Designing a minibinder against a Streptomyces DUF317 protein

The binder covers a stretch of beta strands and neighboring loops on a DUF317 domain-containing protein from Streptomyces. This surface is rich in arginine, with hydrophobic side chains in between and a proline-rich loop alongside. All structures and outcomes here are computed rather than measured, so they may not reflect real binding.

The target sequence is: MDAPTARNRPPTHPRIPAPPPPARLALRPPSFPPGPVCGAWWPRSDDLEAELPGLAEAFADQKSRVTRIASHRETWSTAPRTLRVPGHTVQAAWLVSGCDPHSIRLFSRNLRRWDLLVIPPDTVDTTAARLMTAAADPTNHLTASALMAAERRRLPGNDTQ

The 92-residue starting binder is: SNLEKLKVVIDVKGKKKEYVMEYDPNEFADEGPSFKRNADGSLEIEVDGQKVKVYADDEEADTIIVEAEKEVSPKEAIDEIKKVMSKQIYNQ

Each mutant is made from the incumbent, the best design so far, and compared with it. Changes always refer to the binder.

At first pass, R37L+Q88K is predicted to hurt binding badly. The binder's strand residue Arg37 hydrogen bonds to the target's Asn110 and rests against Arg112, while its Gln88 grazes the target loop around Pro34. A leucine side chain cannot make those hydrogen bonds, but the mutant has no reliable pose and neither change can be singled out.

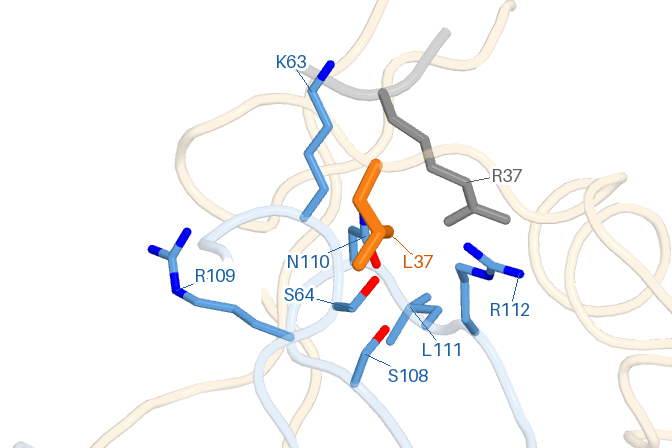
R37L overlaid on the earlier pose near target Asn110 and Arg112, with the old side chain gray, the new one orange and target residues blue. The close-ups each come from a single predicted structure, whose polar contacts are dashed; some don't hold up in repeat predictions, and the text doesn't count them.

For D40S, predicted binding goes far down. The binder's loop residue Asp40 hydrogen bonds through its backbone to the target's Arg109. Serine has the same backbone, yet no convincing complex forms. Perhaps the aspartate shapes the loop, or its charge suits this positive surface.

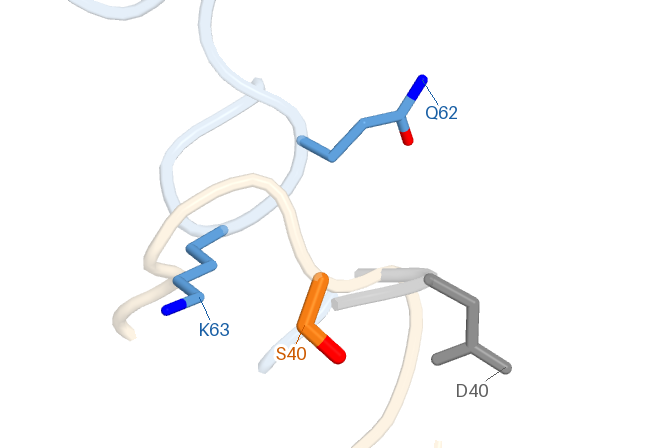
D40S overlaid on the earlier pose near target Gln62 and Lys63.

The modelled outcome for D62G+Q88R is a loss. Glycine removes the salt bridge from the binder's loop residue Asp62 to the target's Arg68, and arginine adds positive charge opposite an already positive partner. Either could matter, and the pose is too uncertain to say more.

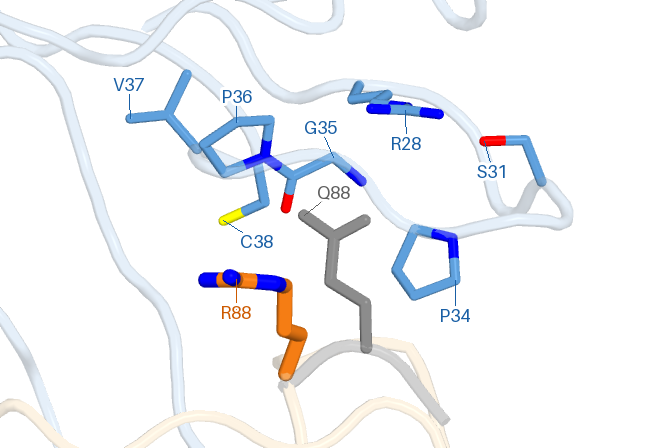
Q88R near target Pro34, Gly35 and Val37.

With R37L+G41D, expected binding weakens sharply, again without a dependable pose. Besides losing the Arg37 side chain, the binder gains one at Gly41, a strand residue whose backbone bonds to the target's Arg109. There may be little room here, though the two changes cannot be separated.

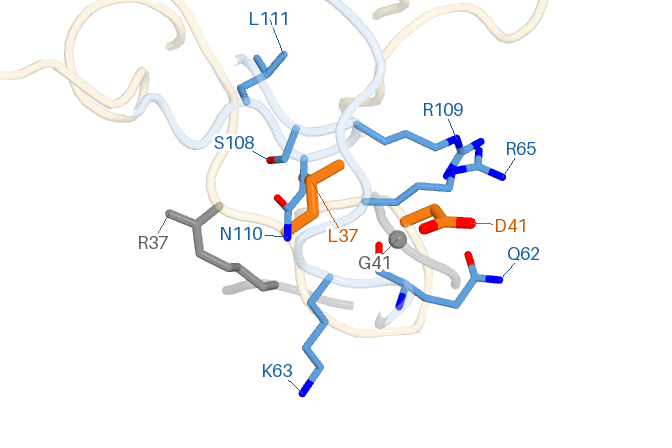
R37L+G41D overlaid on the earlier pose near target Arg109, Asn110 and Leu111.

The computed verdict on N2T is a large loss. Asn2, near the start of the binder's chain, only brushes the target's Gly98, and the threonine version finds no settled pose. So faint a contact does not explain the result.

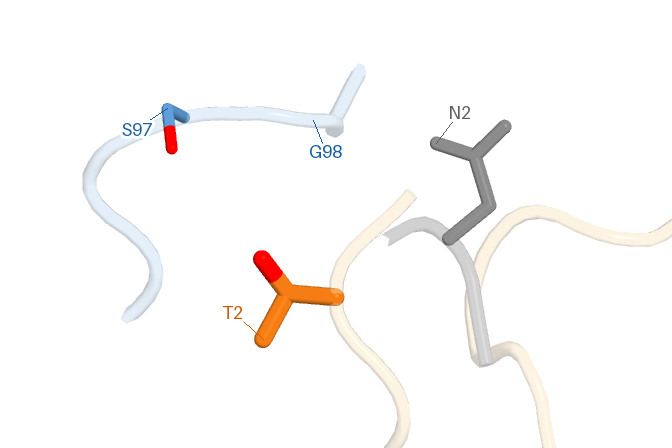
N2T beside target Ser97 and Gly98.

V20E looks set to help predicted binding a great deal. Neither valine nor glutamate at this binder strand position keeps contact with the target. Elsewhere, binder Glu4 gains a salt bridge to target Arg68, and binder Tyr23 settles against target Phe107 and hydrogen bonds to Arg113. Binder Arg37 gives up its bond to the side chain of target Asn110. The effect seems indirect, perhaps through overall charge or the seating of the strand. This mutant becomes the incumbent.

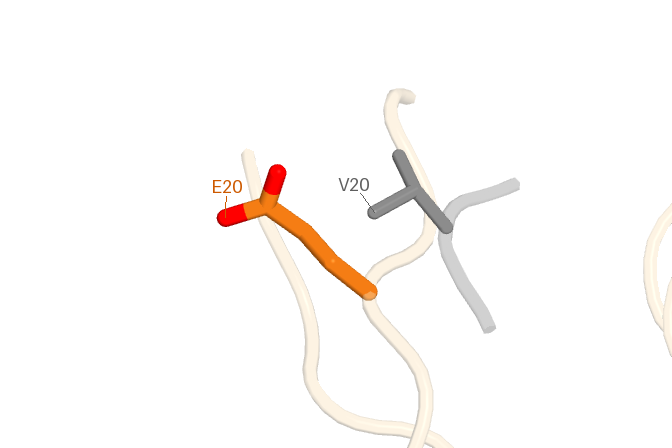
V20E, with no target residue close enough to draw.

For F28D, modelled binding goes down. The binder's loop residue Phe28, which lay against the target's Gly35 at the start, has no lasting contact in the incumbent. The aspartate finds no partner either, and the binder sits differently. Adding an acid is evidently not enough by itself.

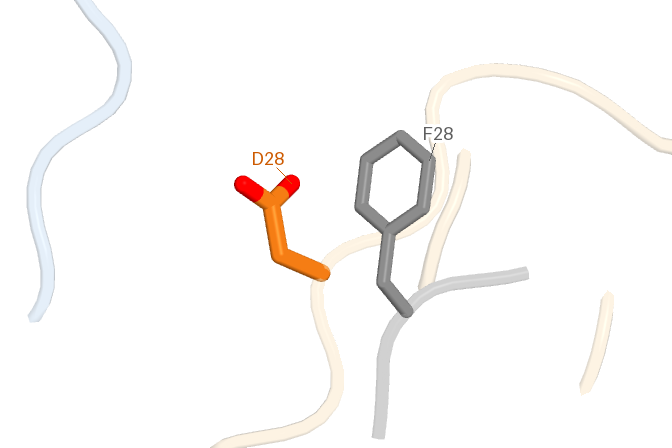
F28D with the old binder overlaid on the new pose and no target residue close enough to draw.

Against the incumbent, L43I+V84T comes out as a predicted loss. The binder's strand residue Leu43 and helix residue Val84 both lightly touch the target's Leu111. Isoleucine packs more fully against it, while the more polar threonine still just reaches it. The pose shifts, and the closer contact brings no net benefit.

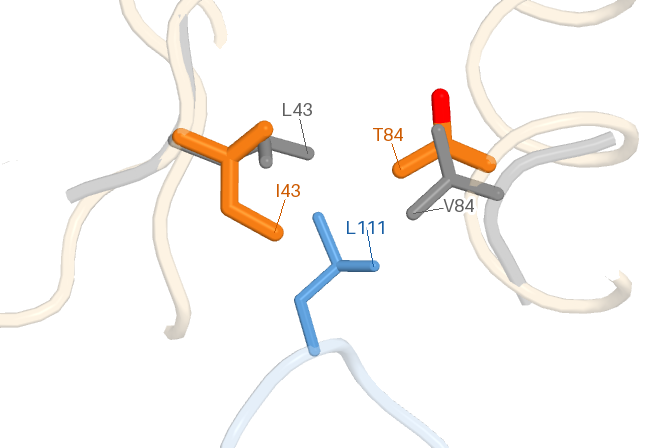
L43I+V84T near target Leu111, with the old binder overlaid on the new pose.

With Q88K alone, expected binding weakens greatly. Glutamine and lysine in this binder loop both merely skim the target's Pro34, so the contacts offer little explanation. Every mutant with a basic residue here has lost, which suggests that positive charge is unwelcome. It also means R37L need not have caused the first mutant's loss.

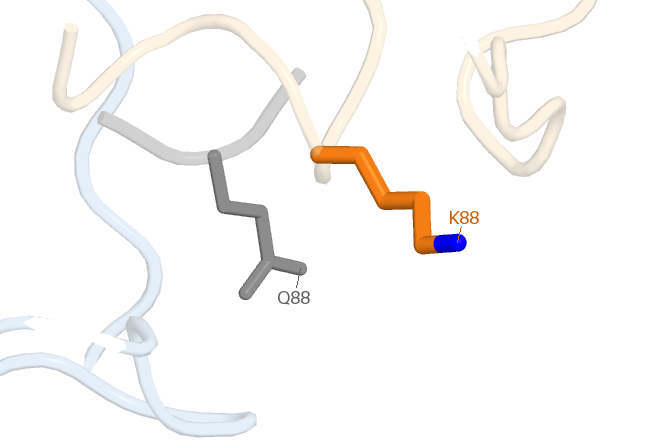
Q88K with the old binder overlaid on the new pose and no target residue close enough to draw.

Y23W+R37Y earns a computed verdict of a loss. The binder's Tyr23 had contacted target Phe107 and Arg113, whereas the bulkier tryptophan lies against Arg68 in an altered pose. Tyrosine at binder position 37 leans on target Arg113, leaving the old contacts with Asn110 and Arg112 behind. Both rings find somewhere to pack, but the hydrogen bonds at these positions are gone.

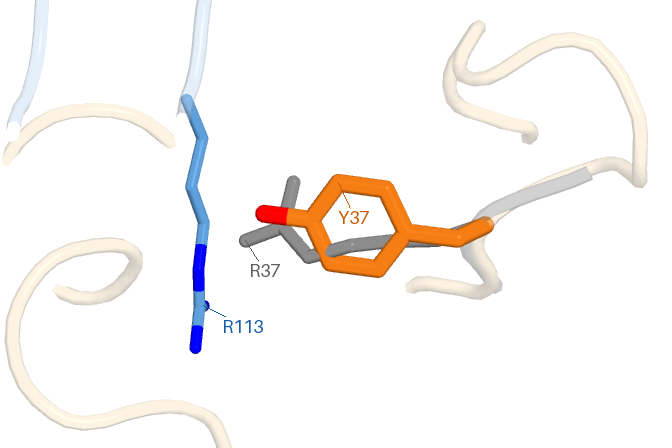
R37Y near target Arg113, with the old binder overlaid on the new pose.

S42T+V72I seems to help binding in the prediction. Threonine, like serine before it, sits in a binder strand at the fringe of the target's Arg109 and Asn110. Binder position 72, in a loop, has no stable target contact either way. Threonine generally suits strands and isoleucine might fill out the fold, but the contacts do not reveal the cause. Both changes carry forward.

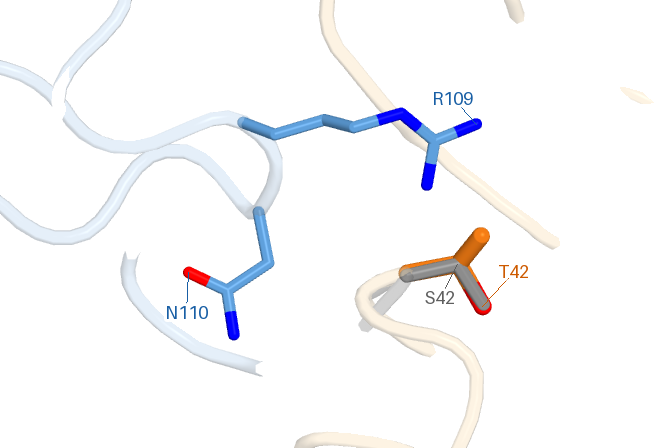
S42T beside target Arg109 and Asn110.

For F28D+D79E, predicted binding goes down. This time the binder's Asp28 forms a salt bridge with the target's Arg68, but in a different pose. Binder position 79, on the helix, stays clear of the target with either acid. A new salt bridge does not guarantee a better complex.

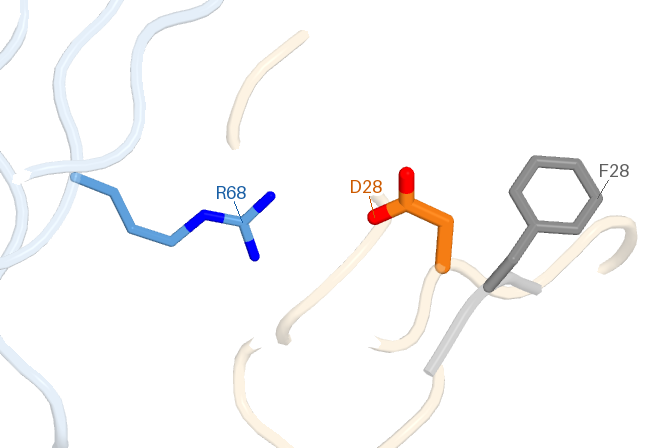
F28D near target Arg68, with the old binder overlaid on the new pose.

The expected outcome for L6V+I64L is a loss. Both are binder strand positions: the shorter Val6 loses a light touch on target Arg68, while Leu64 packs against target Leu111 as isoleucine did. Binder Leu43 and Lys87 gain packing, but binder Asn2, Glu4 and Tyr23 lose contacts with target Gly98, Arg68 and Phe107, respectively. That trade may account for the result.

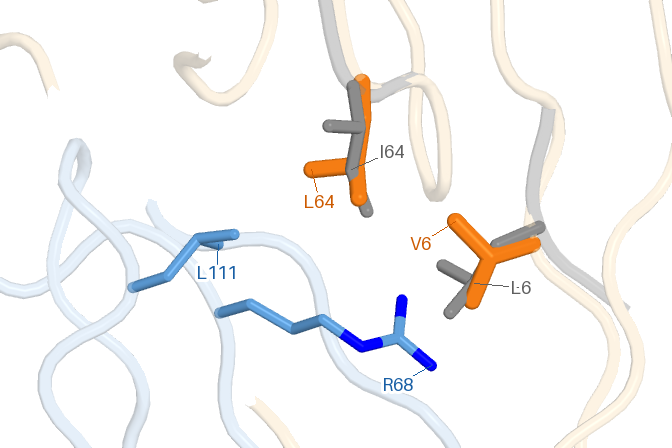
L6V+I64L near target Arg68 and Leu111.

With F28D+I64L, modelled binding improves. Where Phe28 had no steady partner, the binder's Asp28 now forms salt bridges with the target's Arg105 and Arg113, despite the like charge of Asp115 nearby. Binder Leu64 eases away from target Leu111. Binder Asn2 moves from target Gly98 to Leu95 and Val96, and binder Glu4 trades its bridge to Arg68 for packing on Ala93.

An acid between two arginines is an appealing explanation. Still, each change has appeared in losing mutants, so the benefit seems to depend on the combination or its background. The pair joins the incumbent.

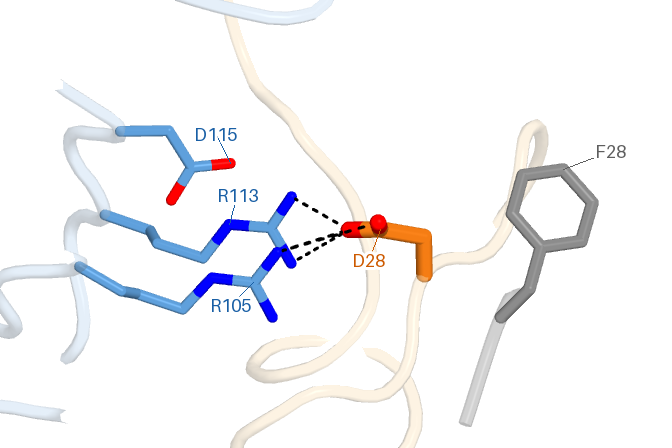
F28D near target Arg105, Arg113 and Asp115, with the old binder overlaid on the new pose.

The computed verdict on Y55L+D58H is a heavy loss. The binder's strand residue Tyr55 lies against the target's Arg109, and its loop residue Asp58 bridges to Arg65 and Arg109. In the mutant's changed pose, leucine loses contact and histidine rests on target Arg112. Removing a ring and an acid together probably undoes the grip on Arg109.

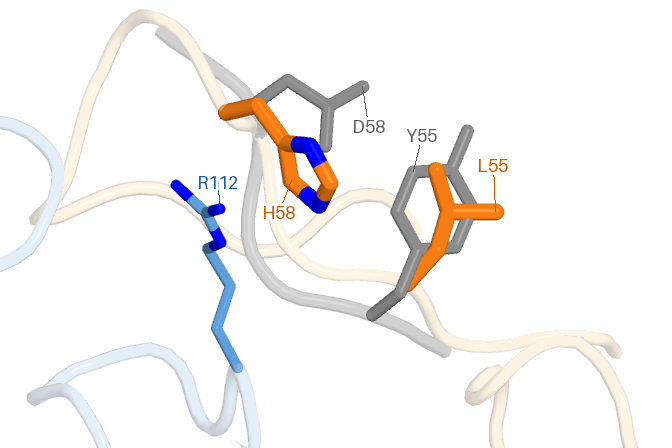
Y55L+D58H near target Arg112, with the old binder overlaid on the new pose.

E27N appears about neutral for predicted binding. The binder's loop residue Glu27 uses its backbone to hydrogen bond to target Arg105 and Arg113. Asparagine keeps the Arg105 bond but not the other, and binder Gln88 loses its bond to target Gly35. The charge here seems dispensable, and the incumbent stays.

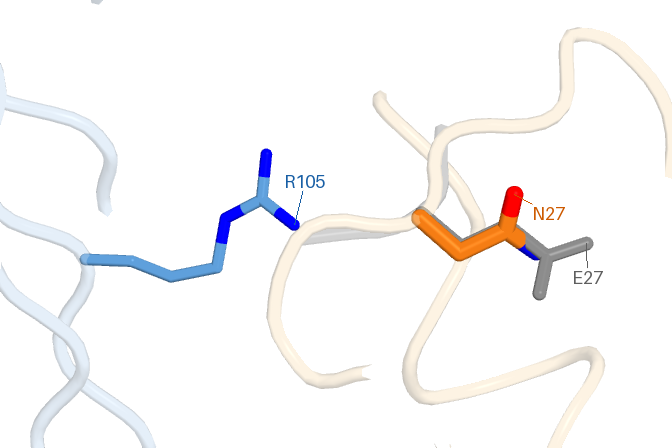
E27N beside target Arg105.

The best design overall carries V20E+F28D+S42T+I64L+V72I. It is predicted to bind far better than the start, with a confidently modelled interface.

Its sequence is: SNLEKLKVVIDVKGKKKEYEMEYDPNEDADEGPSFKRNADGTLEIEVDGQKVKVYADDEEADTLIVEAEKEISPKEAIDEIKKVMSKQIYNQ

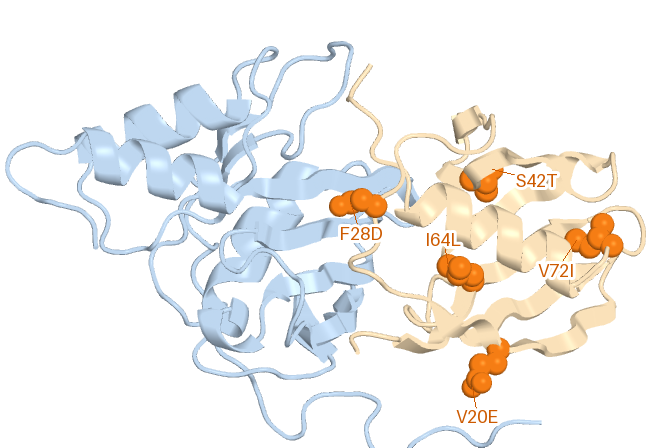
The final complex, with the target pale blue, the binder pale orange and side chains that differ from the start shown as orange spheres.

The predictions favor a binder that meets this target's arginines with well-placed acids and backbone hydrogen bonds. Binder Asp28 pairs with target Arg105 and Arg113, Asp58 with Arg65 and Arg109, and Glu4 with Arg81. Target Arg109 also takes the ring of binder Tyr55 and backbone bonds from Gly41 and Ala56. Hydrophobic binder residues Leu43 and Met85 cover target Leu111, with Met85 also reaching Phe107. Side chains able to hydrogen bond suit binder positions 2, 23 and 37, as asparagine, tyrosine and arginine do here.

The predictions also favor keeping binder Glu20 and Asp40, though neither shows a salt bridge to the target. They count against positive charge at binder position 88, threonine at 2, the aromatic swaps at 23 and 37 together, and replacing both Tyr55 and Asp58. Every mutant noted as shifting the pose fares worse, even when it finds attractive new contacts.